The target is bacterial alanine--glyoxylate transaminase.

Target sequence: MDQNGEHLFTGLRELRERHRLIGDVRGSGLMIGCELVTDIGTRQPATQQTAQLIQLCRERGVLIGKGGVDGSVLRIKPPYCITRDDADQILQAIDESLTGLEAVV

Starting nanobody, numbered sequentially: QVQLVESGGGLVQAGGSLRLSCAASGYTVSDYNHGWYRQAPGKERELVAGINAVSGSTYYADSVKGRFTISRDNAKNTVYLQMNSLKPEDTAVYYCAAVPYYNPSESYWGQGTQVTVSS

Predicted structure:
Amino acid sequence: MDQNGEHLFTGLRELRERHRLIGDVRGSGLMIGCELVTDIGTRQPATQQTAQLIQLCRERGVLIGKGGVDGSVLRIKPPYCITRDDADQILQAIDESLTGLEAVV
Amino acid sequence: QVQLVESGGGLVQAGGSLRLSCAASGYTVSDYNHGWYRQAPGKERELVAGINAVSGSTYYADSVKGRFTISRDNAKNTVYLQMNSLKPEDTAVYYCAAVPYYNPSESYWGQGTQVTVSS
């Protein structure tokens, strides 16, 4: 994972510290999984919120995949030549979109 | 008990500005995620702007981005929506909402304040 891909991964883990919808961030190499939960304690899958987040990110020019048994895992596959600006755009889109979703119950 | 009271609405001409206030009591604003919503007659309620409890990061709907600014003043325990370059399409009842960061199963709403933008 190059420095810009590592920056993206680290940034996603930092977003977890301030967004209750992020239950887990895991990955290696060029594939990052970000699991969304509606409740941190019970870890109830955030299936609806995942779909909404993908839509909001698309509106911001960022395409993110979906996975997991319940459809609650974001699958982020950054290109091999990701720039620092690309990584920051992805992080900003996710941060802004989660802020919007977390203002709603 | 949690209470949210909106104020600052009114009648304004297109191109004008208003600042909405959401005075909070019964909780500390920095412990809650907040949103401003609006509902025009015959339309669904829509999220206009949001602010994250922990980081202060913001969200804006595309229709208001660049014109509206959400902010908060922790000393006054108040959340604001600064609305600039108002358009007739912004006419709606505006609601402040709060969601506890640690117990998000429940949201709290104010009574709403009417904003009317005339041409």

All structures and outcomes here are model predictions, not experimental results.

Problem: The starting design is the first reference. Its CDR3 residue Glu106 has no steady target contact. Is predicted binding weaker or stronger with leucine in place of Glu106?

Solution: Much weaker. The model finds no reliable pose, and no lost contact explains why.

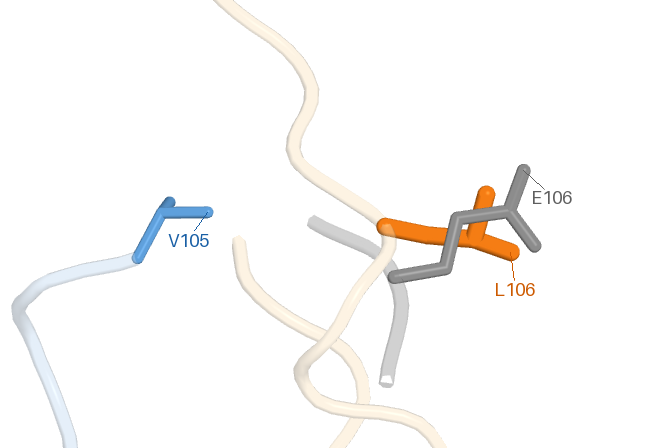
Leucine in place of Glu106 with target Val105, showing the old side chain in gray, the new in orange and the target in blue. In every panel, a dashed line is a polar contact in that particular model; the text follows the consensus of the predictions, so the two can differ.

Problem: The binder's Asn33 (CDR1) rests against target Glu102, and its Pro104 (CDR3) against target Arg20. Is a candidate with threonine in place of Asn33 and tyrosine in place of Pro104 worth synthesizing if the goal is tighter predicted binding?

Solution: No, it is predicted to bind far worse. Its placement is uncertain, and either mutation could be responsible.

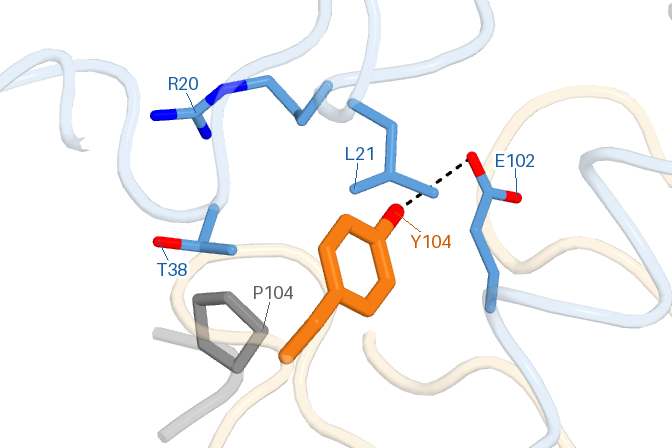
Tyrosine in place of Pro104, with target Arg20 and Glu102.

Problem: Ser107 in CDR3 lies against the target's final residue, Val105. Does tryptophan in place of Ser107 give a firmer predicted hold?

Solution: No, a far looser one, with no dependable pose. The large ring may not fit beside the target's tail.

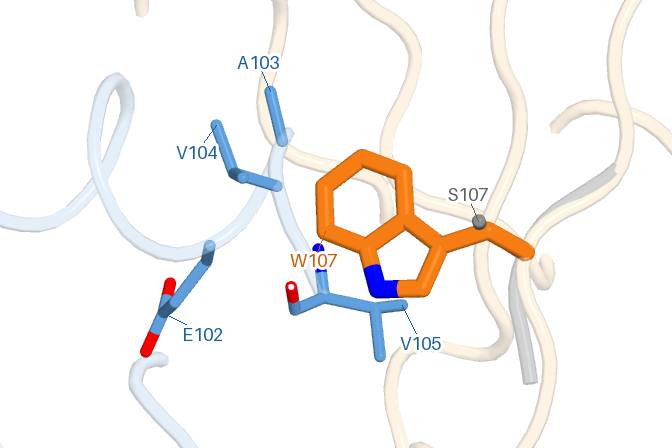
Tryptophan in place of Ser107, overlaid on the reference pose, with target Ala103 to Val105.

Problem: Tyr59 in CDR2 covers target Arg60, Glu96, Thr99 and Gly100, while binder Glu106 has no regular partner. Do glycine in place of Tyr59 and tyrosine in place of Glu106 affect binding?

Solution: They seem to: predicted binding weakens greatly, and docking becomes unreliable. Losing the broad ring is a plausible cause, but mutating position 106 alone was also costly.

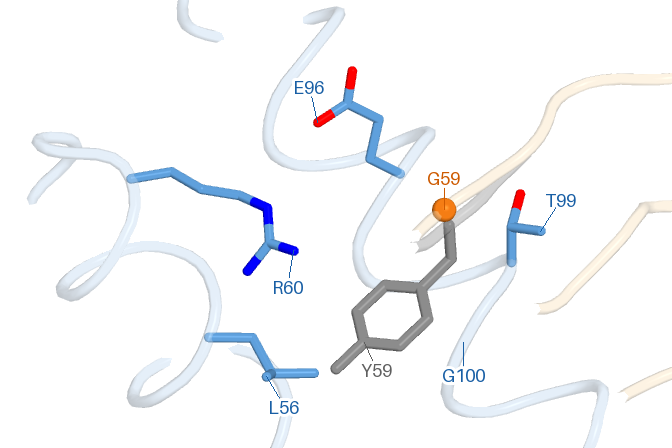
Glycine in place of Tyr59, overlaid on the reference pose, with target Arg60, Glu96, Thr99 and Gly100.

Problem: Tyr101 in CDR3 leans on target Arg18 and Arg20. Weaker or stronger in the model: the binder with phenylalanine in place of Tyr101?

Solution: Stronger, by prediction, and it becomes the reference. Phe101 keeps both contacts and adds a hydrogen bond from its backbone to Arg20. Binder Val99 now meets target Val104, Ser107 trades packing for a hydrogen bond to Val105's backbone, and Asn52 loses its bond to target Glu102. The ring, not the hydroxyl, appears to be what suits the arginines.

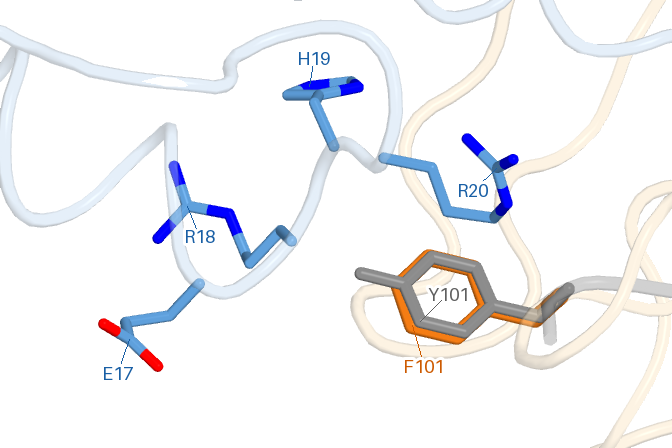
Phenylalanine in place of Tyr101, with target Arg18 and Arg20.

Problem: In CDR2, Val54 touches target Arg18, and Tyr59 touches target Arg60, Thr99 and Gly100. Is a candidate with tyrosine in place of Val54 and serine in place of Tyr59 worth making?

Solution: No, it is expected to bind far worse, and has no convincing pose. Serine probably covers too little surface, though Tyr54 could also contribute.

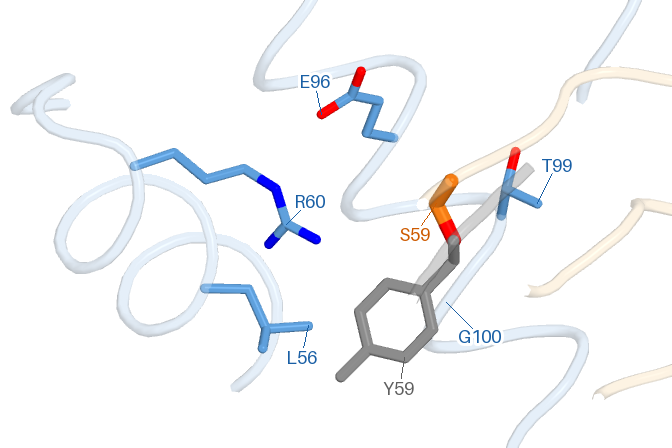
Serine in place of Tyr59, with target Arg60, Glu96, Thr99 and Gly100.

Problem: Ile51 in CDR2 only grazes target Thr99. Is the target predicted to be held more firmly with threonine in place of Ile51?

Solution: No, much less firmly, the model predicts. It cannot place the binder reliably, which so faint a contact does not explain.

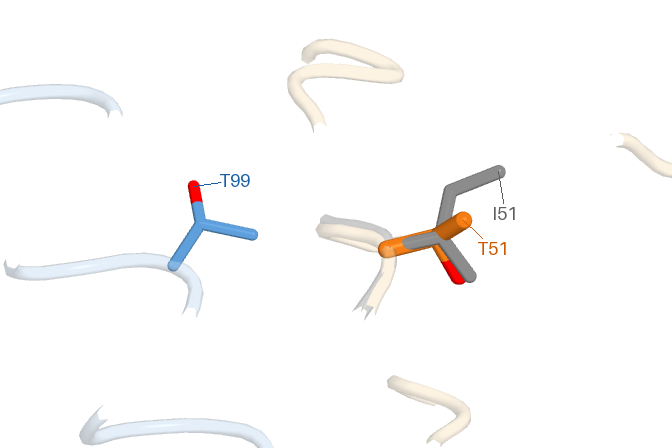
Threonine in place of Ile51, with target Thr99.

Problem: Ser57 in CDR2 hydrogen-bonds to target Asp95, and Tyr59 lies over target Arg60, Thr99 and Gly100. Do isoleucine in place of Ser57 and valine in place of Tyr59 affect binding?

Solution: Apparently: computed binding falls sharply, with no trustworthy pose. A hydrogen-bonding hydroxyl and a flat ring go together, so either loss may matter.

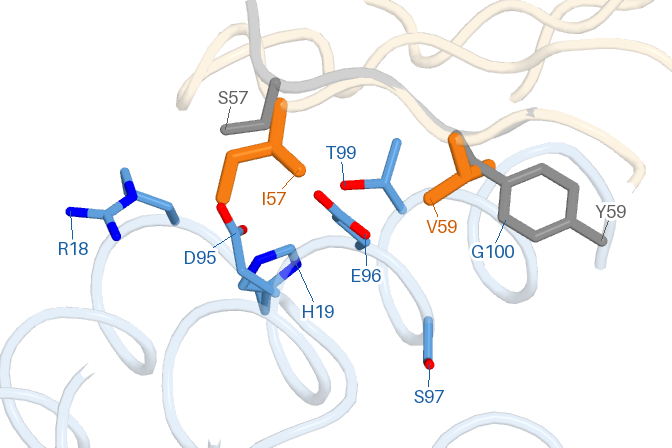
Isoleucine in place of Ser57 and valine in place of Tyr59, overlaid on the reference pose, with target Asp95, Thr99 and Gly100.

Problem: Pro100 in CDR3 makes no lasting target contact. Is modelled binding weaker or stronger with methionine in place of Pro100?

Solution: Far weaker, and the pose is uncertain. Proline's rigidity may hold neighboring Phe101 in position.

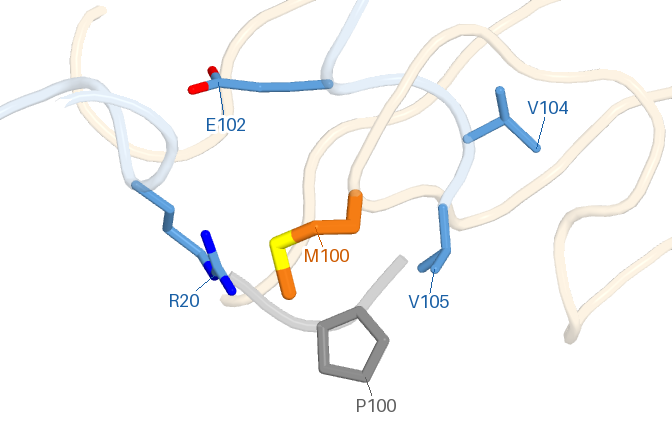
Methionine in place of Pro100, overlaid on the reference pose, with target Arg20, Glu102 and Val104.

Problem: Tyr59 contacts target Arg60, Thr99 and Gly100, while Tyr102 in CDR3 brushes target Arg20. Is a candidate with aspartate in place of Tyr59 and leucine in place of Tyr102 worth synthesizing?

Solution: No, predicted binding is far worse, without a settled pose. Aspartate would put negative charge near target Glu96, but its effect cannot be separated from leucine's.

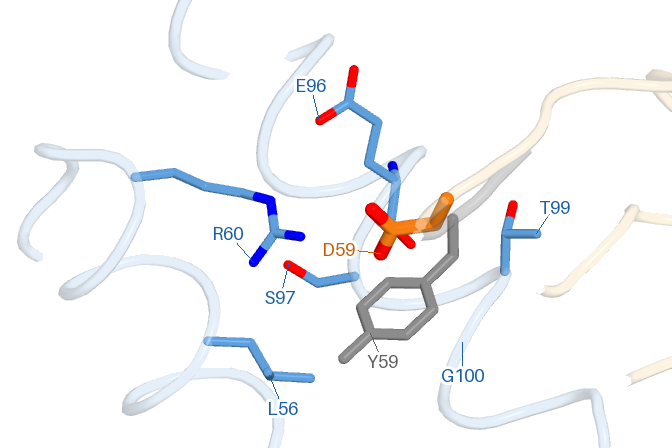
Aspartate in place of Tyr59, overlaid on the reference pose, with target Arg60, Glu96 and Thr99.

Problem: Ser55 in CDR2 sits against target Arg18. Does threonine in place of Ser55 give a firmer modelled hold?

Solution: No, the predicted hold is much weaker, and no clear pose emerges. Even one added methyl group may crowd this turn.

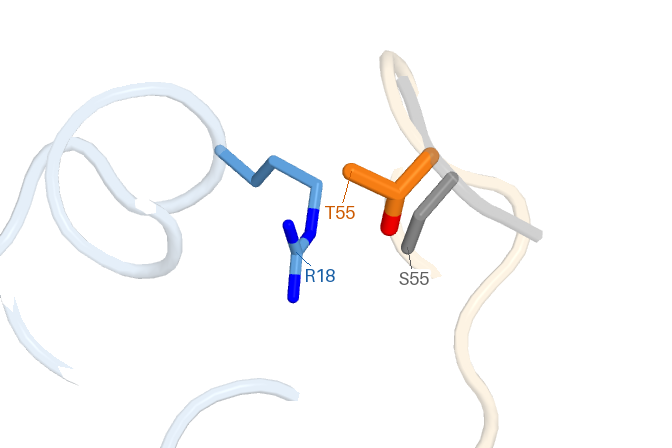
Threonine in place of Ser55, with target Arg18.

Problem: Gly50 in CDR2 scarcely reaches target Thr99. Does alanine in place of Gly50 affect binding?

Solution: It seems to: predicted binding improves, and this becomes the reference. Ala50 packs against Thr99, although binder Pro104 leaves target Arg20. The methyl group likely fills a small gap against the helix.

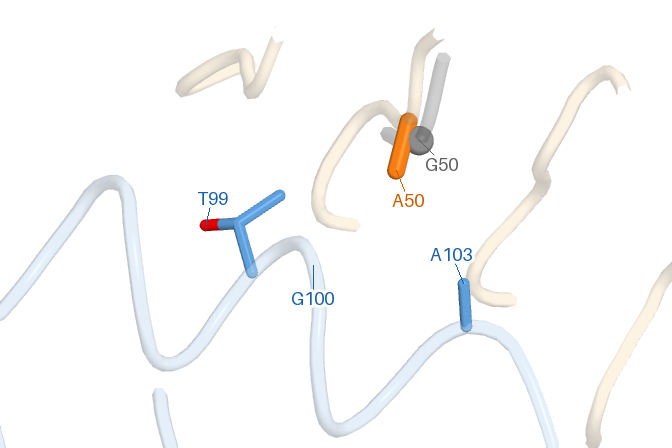
Alanine in place of Gly50, with target Thr99, Gly100 and Ala103.

Problem: Tyr102 in CDR3 makes only glancing contact with target Arg20. Weaker or stronger, by prediction: the binder with arginine in place of Tyr102?

Solution: Weaker, in the model. Arg102 just brushes target Ile40. Binder Phe101, Pro104 and Trp109 gain contacts, but Tyr37, Ala50 and Tyr59 lose theirs with target Val104, Thr99 and Arg60, respectively. A positive charge near Arg20 may shift the binder.

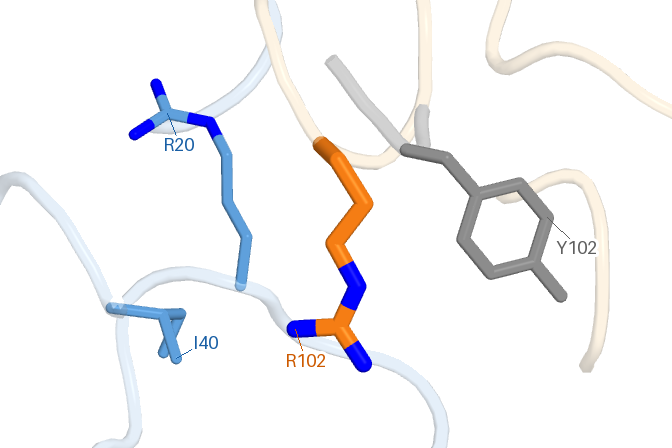
Arginine in place of Tyr102, with target Arg20 and Ile40.

Problem: The binder's Ala50 nestles against target Thr99. Is a candidate with glutamine in place of Ala50 worth making?

Solution: No, it is expected to bind far worse, and the model cannot dock it convincingly. A space that suits a methyl group seems too tight for a long polar side chain.

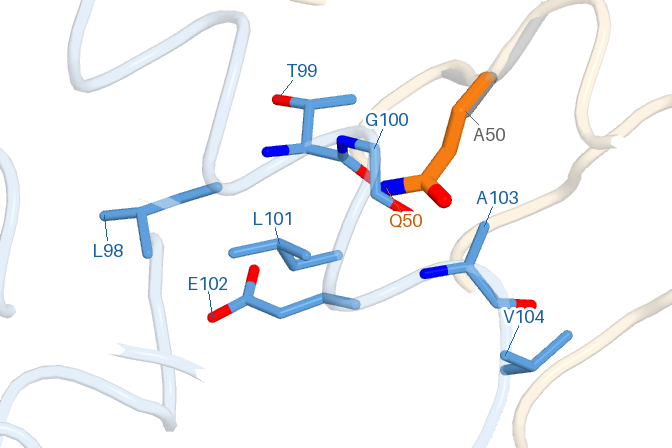
Glutamine in place of Ala50, overlaid on the reference pose, with target Thr99, Gly100 and Ala103.

Problem: Val54 in CDR2 presses on target Arg18. Is the target expected to be held more firmly with alanine in place of Val54?

Solution: No, less firmly, by prediction. Ala54 still touches Arg18, presumably with less surface. Binder Phe101 and Tyr102 gain contacts and Tyr37 moves from target Val104 to Val105, while Tyr59 loses target Arg60 and Glu96.

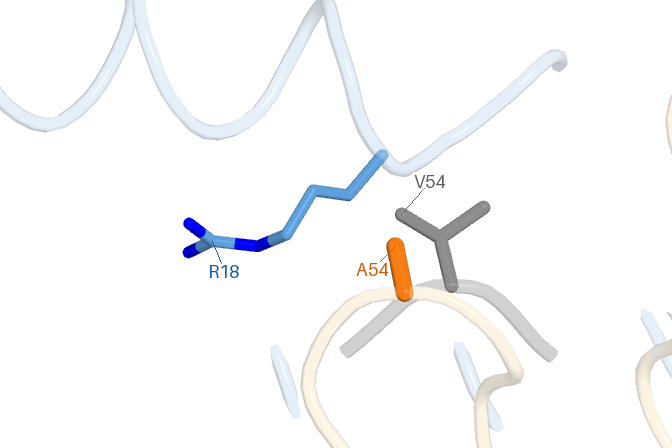
Alanine in place of Val54, with target Arg18.

Problem: In CDR2, Ile51 skims target Thr99 and Gly56 has no steady partner. Do glycine in place of Ile51 and aspartate in place of Gly56 affect binding?

Solution: They seem to: computed binding improves, and both join the reference. Gly51 still only skims Thr99 and Asp56 finds no steady partner, so contacts do not explain the gain, and neither mutation can be credited alone.

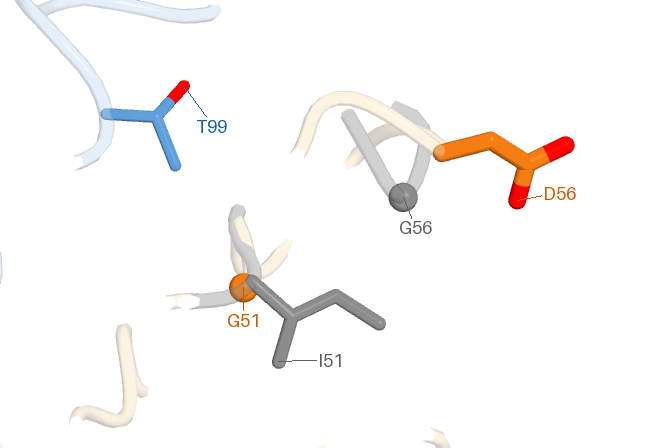
Glycine in place of Ile51 and aspartate in place of Gly56, with target Thr99.

Problem: Binder Ser55 still rests on target Arg18. Is predicted binding weaker or stronger with isoleucine in place of Ser55?

Solution: Much weaker. Ile55 keeps the Arg18 contact, but framework Tyr37 loses its hydrogen bond to the backbone of target Ala103. Isoleucine, like threonine, branches close to the backbone, which this turn may tolerate poorly.

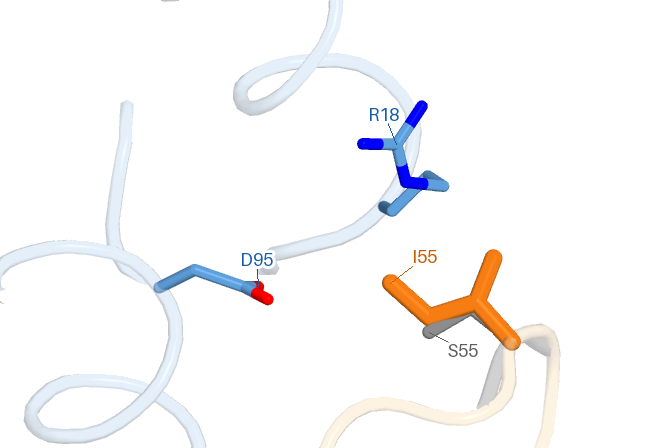
Isoleucine in place of Ser55, with target Arg18 and Asp95.

Problem: Binder Ser107 hydrogen-bonds to the backbone of target Val105. Is a candidate with aspartate in place of Ser107 worth synthesizing?

Solution: No, it is expected to bind far worse. Asp107 makes no steady contact. Together with the tryptophan result, this suggests the tail prefers a small, uncharged hydrogen-bond partner.

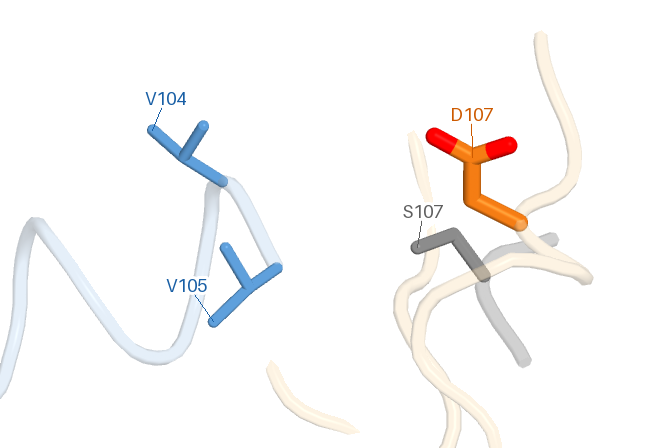
Aspartate in place of Ser107, with target Val104 and Val105.

The best design carries Ala50, Gly51, Asp56 and Phe101. It is predicted to bind far better than the start, with a confidently modelled interface.

Final sequence: QVQLVESGGGLVQAGGSLRLSCAASGYTVSDYNHGWYRQAPGKERELVAAGNAVSDSTYYADSVKGRFTISRDNAKNTVYLQMNSLKPEDTAVYYCAAVPFYNPSESYWGQGTQVTVSS

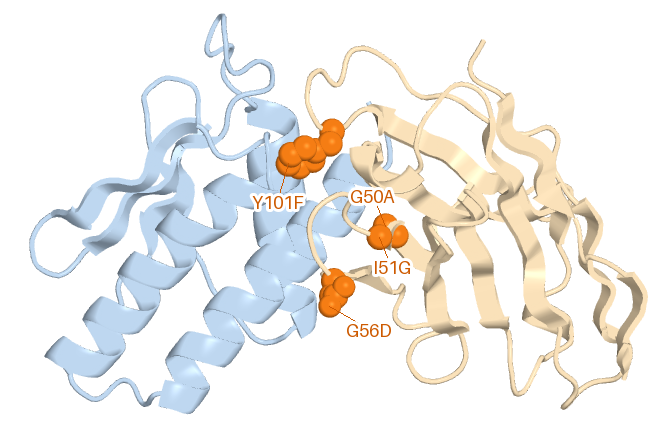
The final complex, with the target pale blue, the binder pale orange and the mutated side chains as orange spheres.

The predictions favor a binder that grips three parts of this target. At target Arg18 and Arg20, they favor phenylalanine at binder position 101, valine at 54 and a small serine at 55, with Asn52 bonding to Arg18's backbone. Along the target helix from Asp95 to Ala103, they favor a methyl group at 50, nonpolar Leu47, and Ser57 bonding to Asp95 and Arg18. Tyr59 also appears important there, though it was never mutated alone. At the target's C-terminal end, binder Tyr37 and Ser107 supply hydrogen bonds to the backbone, while Val99 covers target Val104 and Val105.

The predictions argue against branching at binder position 55, a long side chain at 50, bulk or negative charge at 107, and arginine at 102. They also favor keeping Pro100 and Glu106, and Gly51 with Asp56 as a pair, although none has a firm target contact.